Scientist: The target is the putative cat1 operon transcriptional activator from Sphingomonas sp. EC-HK361, possibly just one domain of it.
Target: MYDVKHLRYFVAVATERSFTRGAERLNMAQPPLSRRIHEMEEELGTKLFDREARPLALTATGQLFYEQAIQVIQRAELSTAEQKPATVAE
Starting binder, the first parent sequence: HVPLATIRADRRRRRRLFRRWVRALAAIAAGDPAAIPRAQRHVERYTPLLIYLMIVMDAQGITLPDDEDADDDDDDDD

Predicted complex (target, then binder):
Amino acid sequence: MYDVKHLRYFVAVATERSFTRGAERLNMAQPPLSRRIHEMEEELGTKLFDREARPLALTATGQLFYEQAIQVIQRAELSTAEQKPATVAE
Amino acid sequence: HVPLATIRADRRRRRRLFRRWVRALAAIAAGDPAAIPRAQRHVERYTPLLIYLMIVMDAQGITLPDDEDADDDDDDDD
Repeated sequence: MYDVKHLRYFVAVATERSFTRGAERLNMAQPPLSRRIHEMEEELGTKLFDREARPLALTATGQLFYEQAIQVIQRAELSTAEQKPATVAE
Repeated sequence: HVPLATIRADRRRRRRLFRRWVRALAAIAAGDPAAIPRAQRHVERYTPLLIYLMIVMDAQGITLPDDEDADDDDDDDD
């Protein structure tokens, strides 16, 4: 549901090329992980993974999403160390 | 501590922002030359906001299952 949570889920599965290994990387059960990714694909109206590929592969959209999600996660980790403005006032 | 209720109140904005960001990526992946410049601008605009939200959610430990049935949480009031 939350966009940043879905980024971590997606990145783990994409990196491992496996829902099972992605779930192990996240220290969570595989069914909730797979469900969240499936829900995200449904909300977007597009597939991020080609589940018929062996090993699991990314679609073209999934590949771009993976590259951007990695940047988001990396920048967030750097910002924690660099002390970005914490206020999300809008 | 930022209250969980405050984080839930921002959920619609986070979903909308995330969805727009991913739809922009999908447009780039589709390769439509007419759509790509706007889609790239949207990615650039929304990426810093997603990064900021990620920091906030990690700091608040937002791994709570408050959106397990998230389809209706946008209007969880009557």
Nobody has measured binding here: the structures and the effects of every mutation come from a structure prediction model. Does I51V+I62R compromise binding relative to the parent sequence?

Colleague: No, the mutant is predicted to match it, so the parent sequence stays. Binder I51, in the second helix, packs against target V72, R75 and A76. V51 keeps the first two and loses A76. Position 62, in the loop after that helix, has no steady target contact as either isoleucine or arginine. Valine is only slightly smaller and just as greasy, which probably explains why so little changes.

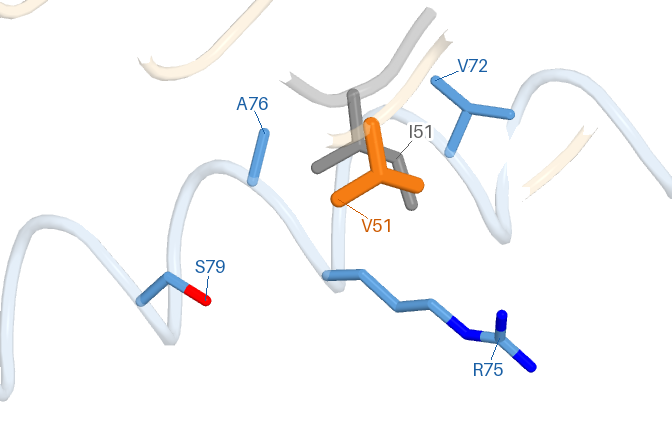
Close-up of I51V near target residues V72, R75, A76 and S79, with the old side chain in gray, the new one in orange and the target in blue. Throughout, dashed lines are the polar contacts of just the one model drawn; the discussion ignores those that don't recur across predictions.

Scientist: After W21M+Y52M, does binding to the target go down?

Colleague: Yes, it is predicted to go down a long way, and the parent sequence is kept. Binder W21, in the first helix, lies against target L7, F65, Q68, A69 and V72. Y52, in the second helix, has no steady contact to lose. The model finds no reliable pose for the mutant, so its new contacts can't be read. My inference is that methionine, without an aromatic ring, fills the W21 site poorly, though the pair doesn't isolate that.

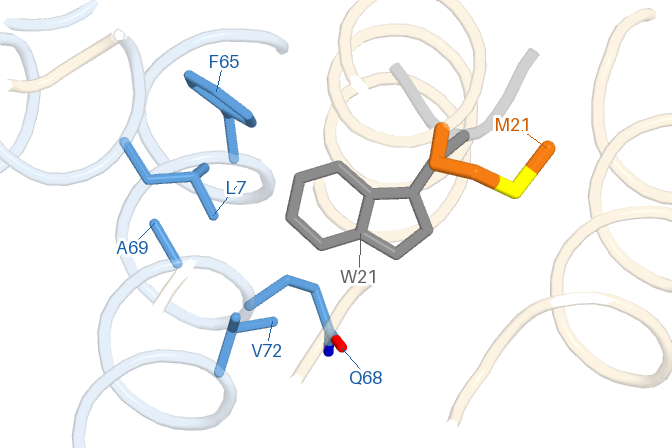
Close-up of W21M, laid onto the earlier design's pose, with target residues L7, F65, Q68, A69 and V72.

Scientist: Would the V22A+E68Q mutant bind the target better or worse than the parent sequence?

Colleague: Neither; the prediction is about the same, and the parent sequence is unchanged. Binder V22, in the first helix, packs on target L44 and F65, and A22 still reaches both. E68, in the acidic tail, only grazes target R36, and Q68 has no steady contact. The pose also shifts, and neighboring D67 loses its salt bridge with R36. The contacts don't show what offsets that loss.

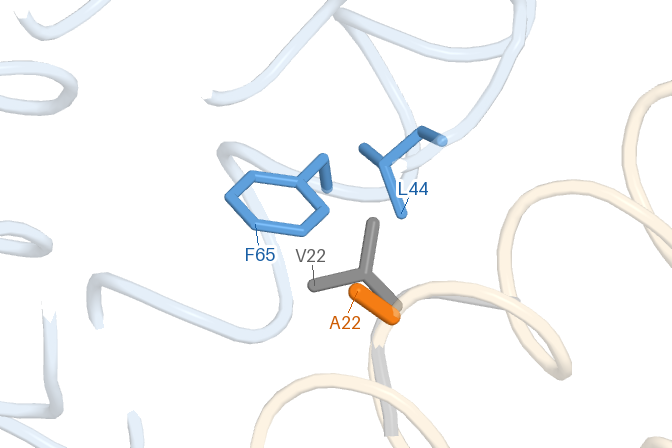
Close-up of V22A beside target residues L44 and F65.

Scientist: Does R14M+D67K weaken or strengthen the binder's grip on the target?

Colleague: It weakens it, by the model's estimate, so this mutant is dropped. Binder R14, in the first helix, makes slight contact with target D3. D67, in the tail, does more: it packs on target R36, forms a salt bridge with it, and hydrogen-bonds to it through its own backbone. The mutant has no trustworthy pose. A likely reason is charge: K67 would put a positive group near positive R36. R14M changes too, so the blame can't be assigned.

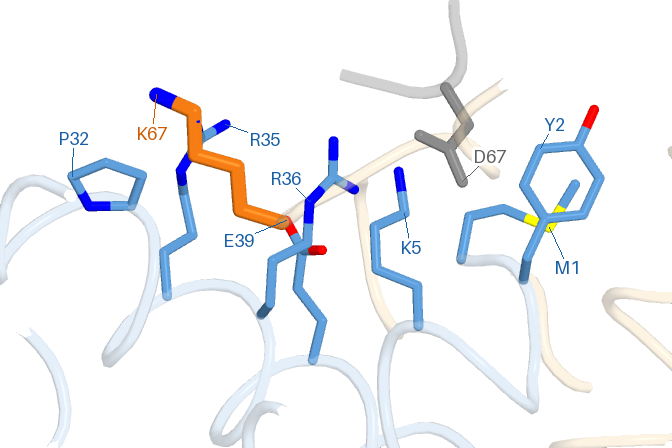
Close-up of D67K, laid onto the earlier design's pose, with target residues including K5, R35, R36 and E39.

Scientist: Would A29F+L50A disrupt binding to the target?

Colleague: Yes, binding is predicted to be badly disrupted, and the parent sequence stands. Binder A29, late in the first helix, packs on target T61 and L64. L50, in the second helix, packs on target V72. The model can't place the mutant with confidence. Phenylalanine may be too bulky for a site where alanine already touches the target, while L50A removes greasy surface. Either change could matter, and the pair doesn't separate them.

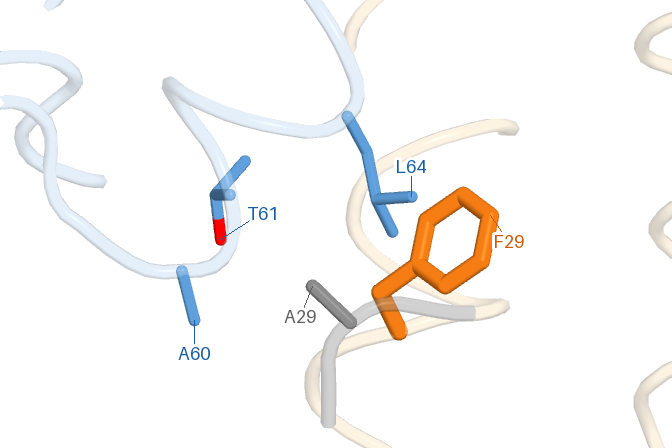
Close-up of A29F, laid onto the earlier design's pose, with target residues A60, T61 and L64.

Scientist: Does F18K+A29I compromise binding relative to the parent sequence?

Colleague: Yes, severely, according to the prediction; nothing is carried forward. Binder F18, in the first helix, packs on target D3, L7, M40 and F65, a mostly greasy group. A29 again starts out against T61 and L64. No dependable pose comes back for the mutant. Lysine probably pays a price for bringing a charge among greasy residues, and isoleucine adds bulk at 29, but the two effects are tangled together.

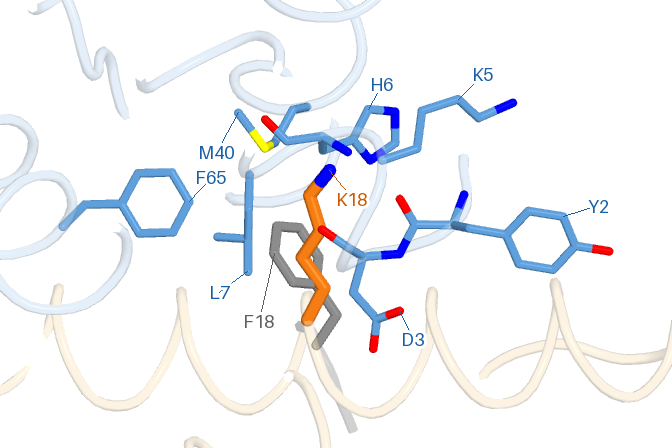
Close-up of F18K, laid onto the earlier design's pose, with target residues including D3, L7, M40 and F65.

Scientist: And with F18E+A70L, does binding go down?

Colleague: It does, with a large predicted drop, and the parent sequence remains in place. The same F18 contacts with target D3, L7, M40 and F65 are at stake. A70, in the tail, only brushes target M1. The model gives no pose worth reading for the mutant. Glutamate, like lysine, would bring a charge to a greasy site, and here it would also sit near negative D3. That is a plausible reason, though A70L isn't tested apart from it.

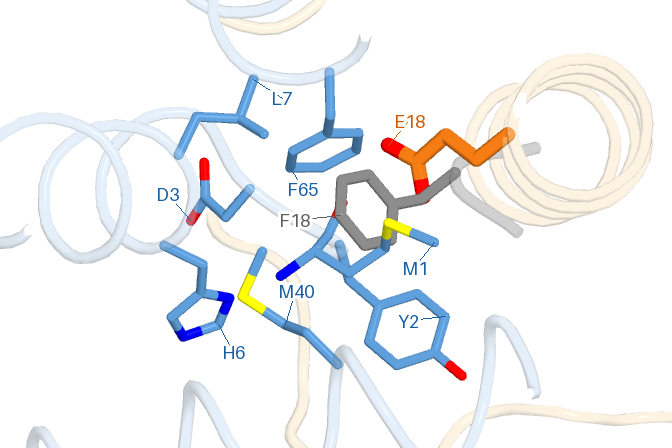
Close-up of F18E with target residues including D3, L7, M40 and F65.

Scientist: Would the V22R+Y52K mutant bind better or worse than the parent sequence?

Colleague: Much worse, the model predicts, so the parent sequence is retained. Binder V22 packs on target L44 and F65, while Y52 has no steady contact with the target. The mutant's pose is too uncertain to interpret. Arginine is long and charged, which probably suits that greasy contact badly; the small, uncharged alanine in V22A+E68Q kept it. Y52K could still contribute in some indirect way.

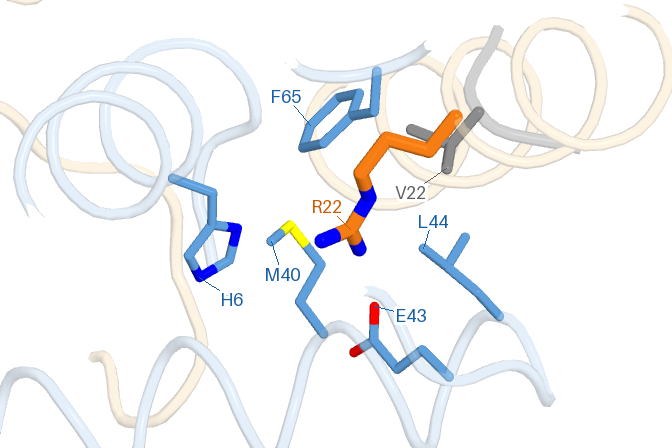
Close-up of V22R, laid onto the earlier design's pose, with target residues including M40, E43, L44 and F65.

Scientist: Does F18Y+W21Y weaken or strengthen the grip on the target?

Colleague: The grip is predicted to weaken greatly, and the parent sequence holds. F18 and W21 are neighbors along the first helix. Between them they cover target D3, L7, M40, F65, Q68, A69 and V72. The mutant has no confident placement. Both new residues are aromatic, so a ring alone doesn't seem to be enough. Tyrosine adds a polar group at 18 and is smaller than tryptophan at 21, and either difference could hurt.

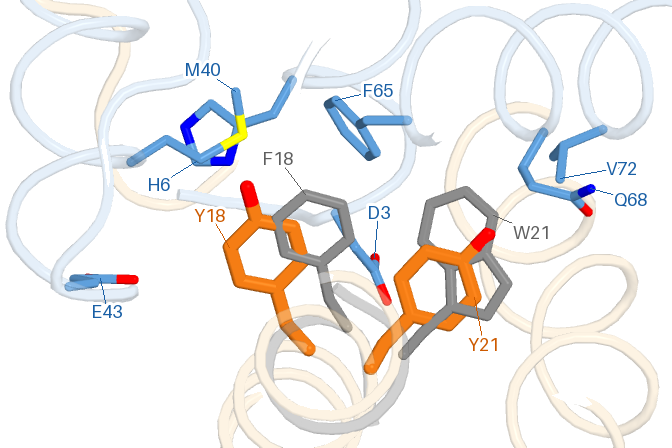
Close-up of F18Y+W21Y, laid onto the earlier design's pose, with target residues including D3, M40, F65, Q68 and V72.

Scientist: Would R15Q+A29P disrupt binding to the target?

Colleague: Yes, a plain loss is predicted, and the mutant is set aside. Binder R15, in the first helix, packs on target M1, and A29 packs on target T61 and L64. The mutant's contacts can't be read, because its pose isn't reliable. Proline tends to break or bend a helix, so A29P is a reasonable suspect. R15Q also removes a positive charge, and the pair leaves its share unknown.

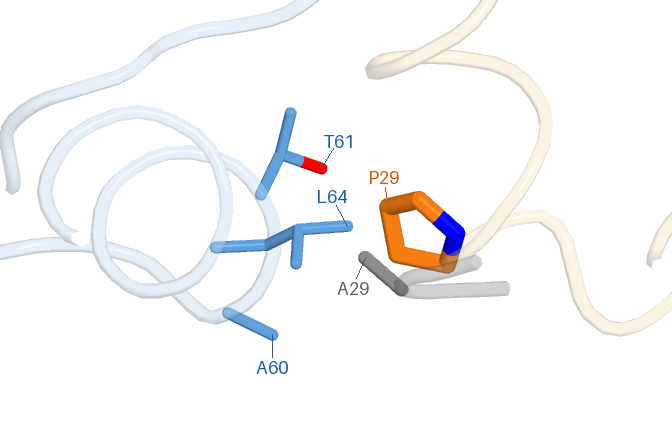
Close-up of A29P with target residues A60, T61 and L64.

Scientist: Does R8A+I51F compromise binding relative to the parent sequence?

Colleague: Yes, the mutant is predicted to be worse, and the parent sequence doesn't change. Binder R8, near the start of the first helix, has no steady contact with the target. I51 packs on target V72, R75 and A76. The model offers no sound pose for the mutant. Phenylalanine is larger than isoleucine and may crowd a site that accepted valine in I51V+I62R. R8A can't be ruled out, though.

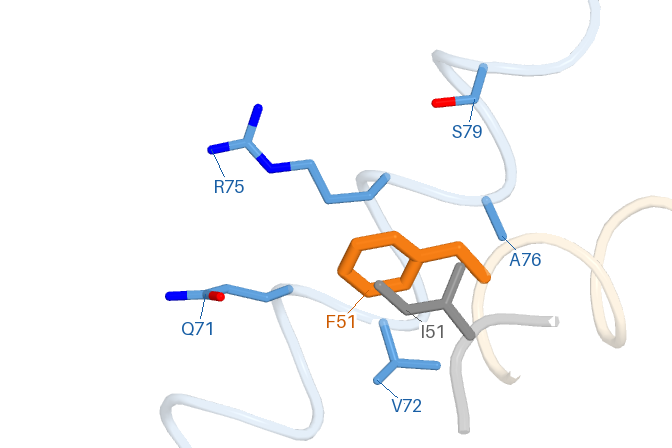
Close-up of I51F with target residues Q71, V72, R75, A76 and S79.

Scientist: After V43R+M57Q, does binding to the target go down?

Colleague: No, it goes up, with a large predicted gain, and this mutant becomes the parent sequence. Binder V43, in the second helix, barely meets target Q68. R43 hydrogen-bonds to Q68 and packs on both Q68 and V72. M57, farther along that helix, packs on target V4, but Q57 has no steady contact. The pose shifts as well: binder R15 trades M1 for a salt bridge with target E43, F18 gains L44 but loses L7, W21 gains a hydrogen bond to Q68, and L25 loses Q68. Arginine's length and polarity probably help it engage Q68, but the gain belongs to the pair.

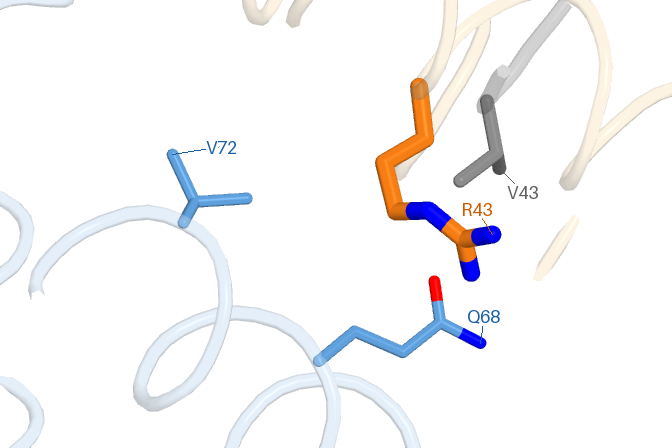
Close-up of V43R with target residues Q68 and V72.

Scientist: Against that new parent, would R19P+R23Y bind better or worse?

Colleague: Far worse, by prediction, so the V43R+M57Q sequence stays the parent. Both positions lie in the first helix. Binder R19 packs on target L44, and the R23 side chain hydrogen-bonds to the backbone of target E43 and L44. The mutant has no pose that can be trusted. Proline in the middle of a helix is a likely cause of trouble, but R23Y also removes a charged side chain, and the two aren't separated.

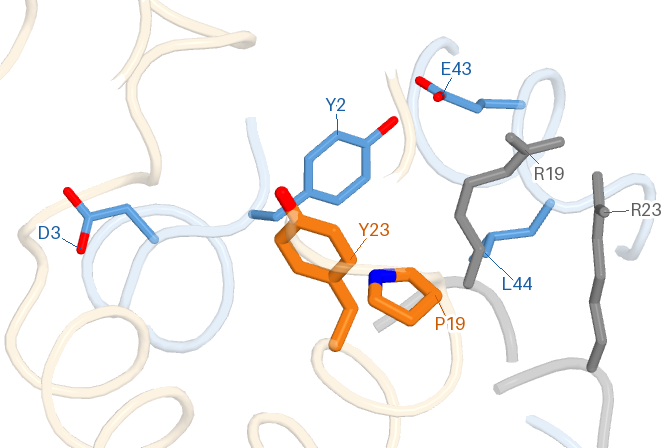
Close-up of R19P+R23Y, laid onto the earlier design's pose, with target residues Y2, D3, E43 and L44.

Scientist: Does A26L+D67N weaken or strengthen the grip?

Colleague: Neither; the predicted grip is about the same, and the parent sequence is kept. Binder A26, in the first helix, packs on target T46, and L26 reaches T61 as well. D67 only grazes target R36 in this parent, and N67 has no steady contact. Elsewhere, R15 gains a hydrogen bond to target Y2 and D66 gains one to H6, while R23 loses its bond to the E43 backbone. These gains and losses may roughly cancel.

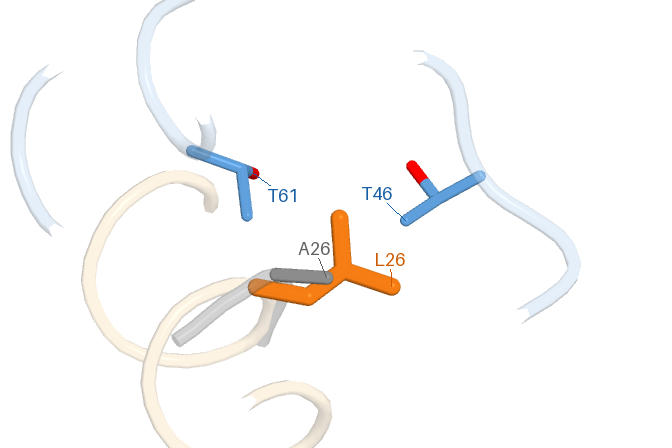
Close-up of A26L with target residues T46 and T61.

Scientist: Would W21F+A26H disrupt binding to the target?

Colleague: Yes, heavily, the model predicts, and the parent sequence stands. Binder W21 packs on target F65, Q68 and V72 and hydrogen-bonds to Q68. A26 packs on T46. No pose for the mutant is firm enough to read. Phenylalanine is greasy and aromatic but smaller than tryptophan, and its side chain can't form that hydrogen bond, which may be the problem. A26H adds a second uncertainty.

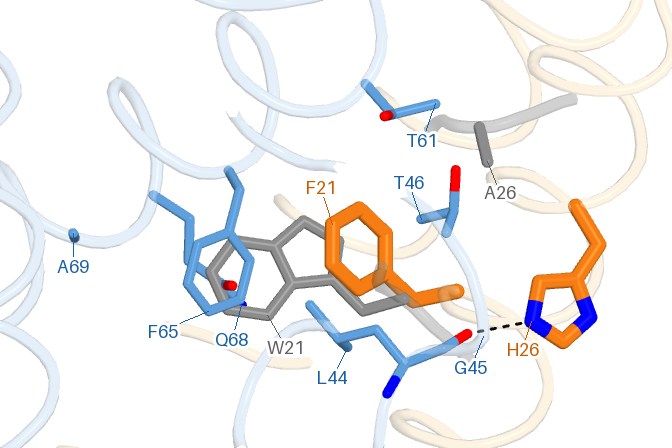
Close-up of W21F+A26H with target residues including T46, T61, F65, Q68 and A69.

Scientist: Does R14N+D66E compromise binding relative to the parent sequence?

Colleague: No, it is a predicted improvement, and this mutant takes over as the parent sequence. Binder R14 has a salt bridge with target D3, packs on Y2 and hydrogen-bonds to the Y2 backbone. N14 gives up the salt bridge, keeps the backbone bond and packs on M1. In the tail, D66 has a salt bridge with target K5. E66 keeps it, adds one with R36 and a hydrogen bond to H6, and packs on K5. Nearby, R11 and L53 gain M1, Y46 gains V72, and M54 loses A76. Glutamate's extra length may help it reach more partners, though R14N shares the credit.

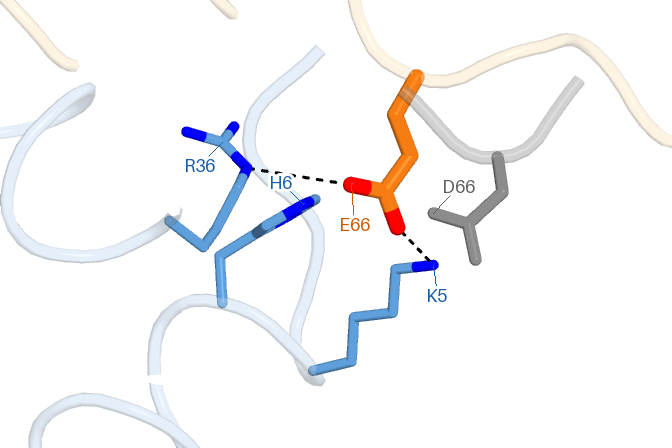
Close-up of D66E, with the old binder laid onto the new pose, beside target residues K5, H6 and R36.

Scientist: With F18L+M54K on this parent, does binding go down?

Colleague: Yes, a clear drop is predicted, so the R14N+D66E sequence remains the parent. Binder F18 now packs on target Y2, L7, M40, L44 and F65, but L18 holds only Y2 and F65. In the second helix, M54 packs on target V4 and T80, and K54 barely meets them. N14 loses M1 and its bond to the Y2 backbone, and R19 loses E43, while T47 gains V72. Leucine is greasy but smaller than phenylalanine, which fits the lost contacts; M54K may add to the harm.

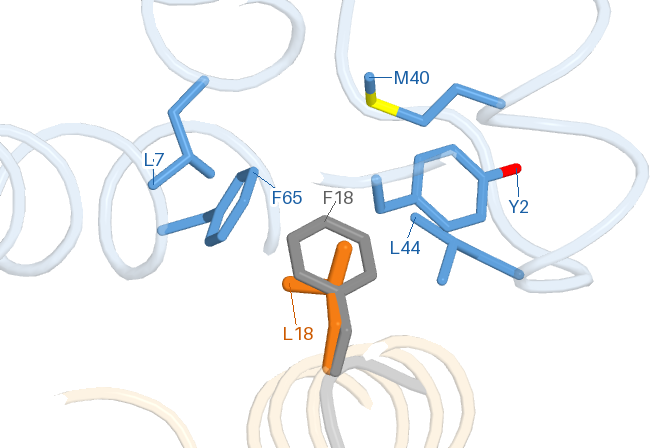
Close-up of F18L, from the F18L+M54K mutant, with target residues Y2, L7, M40, L44 and F65.

Scientist: Would the F18L+E66K mutant bind better or worse than the parent sequence?

Colleague: Worse, according to the prediction, and the parent sequence doesn't move. L18 again keeps only target Y2 and F65. E66 loses everything when it becomes lysine: the salt bridges with target K5 and R36, the hydrogen bond to H6 and the packing on K5. N14 and L53 also lose M1, while M54 gains A76. Putting a positive charge opposite K5 and R36 is likely to be unfavorable, but F18L could account for part of the drop.

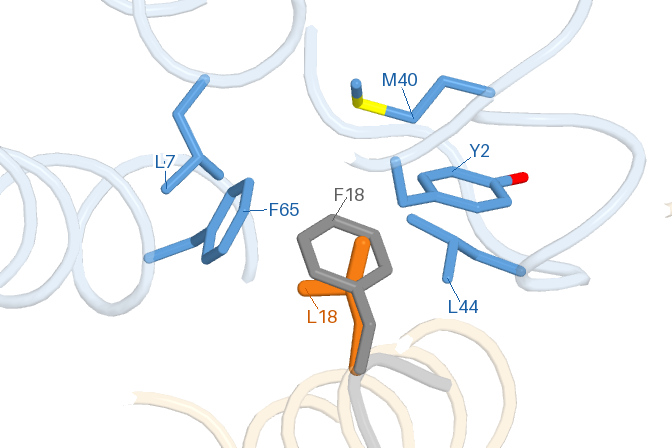
Close-up of F18L, from the F18L+E66K mutant, with target residues Y2, L7, M40, L44 and F65.

Scientist: Does L25I+Y46I weaken or strengthen the grip on the target?

Colleague: It weakens it greatly in the prediction, so the parent sequence is kept. Binder L25, in the first helix, packs on target L64 and F65; I25 keeps both and adds Q68. Y46, in the second helix, packs on target V72 and its side chain hydrogen-bonds to the Y2 backbone, but I46 has no steady contact. R19 loses E43, R23 loses its bond to the L44 backbone and L50 loses V4, while R43 gains Q71. Isoleucine's side chain can't hydrogen-bond, so Y46I is the likelier culprit, but the contacts don't fully explain so large a drop.

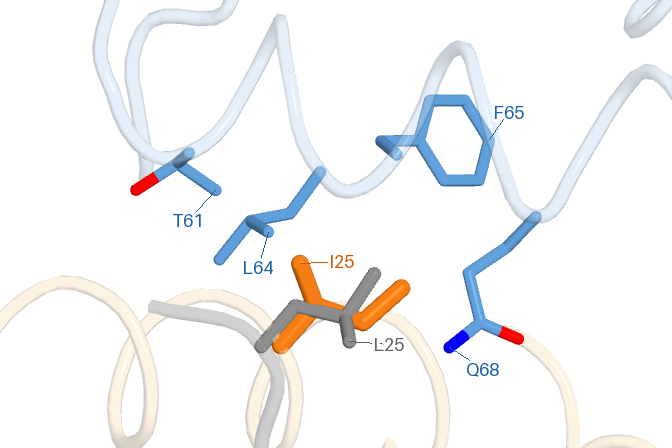
Close-up of L25I with target residues T61, L64, F65 and Q68.

Scientist: Which sequence comes out best overall?

Colleague: The R14N+D66E mutant, which also carries V43R and M57Q. It is predicted to bind far better than the starting binder.
Best sequence: HVPLATIRADRRRNRRLFRRWVRALAAIAAGDPAAIPRAQRHRERYTPLLIYLMIVQDAQGITLPEDEDADDDDDDDD

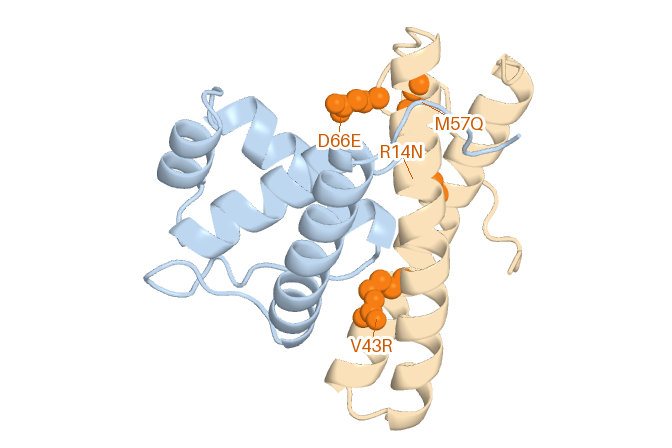
The whole final complex, with the target in pale blue, the binder in pale orange and the side chains that differ from the start as orange spheres.

Scientist: So what does this target want from a binder?

Colleague: The predictions favor a greasy first helix centered on F18 and W21, facing target L7, M40, L44, F65 and V72. Keep phenylalanine at 18: lysine, glutamate, tyrosine and leucine all appear only in losing mutants. Keep tryptophan at 21, where methionine, tyrosine and phenylalanine fare no better. Position 22 seems to need a small, uncharged side chain, and 29 appears to favor alanine. Avoid proline within this helix.

Around that core, charge and polarity should match the target. Acids at 66 and 67 face target K5, H6 and R36, so avoid lysine at either position. Glutamate at 66 looks favorable, while asparagine at 67 is tolerated in one level mutant. R15 and R19 form salt bridges with target E43, and R23 bonds to the backbone there, so keeping all three basic is the cautious choice. On the second helix, R43 suits Q68, Y46 is worth keeping for Y2 and V72, and 51 accepts valine but perhaps not phenylalanine.

Every mutant here changes two positions, so these lessons are patterns across pairs, not proof for any single residue. They rest most firmly on 18 and 21, where several different replacements all lose.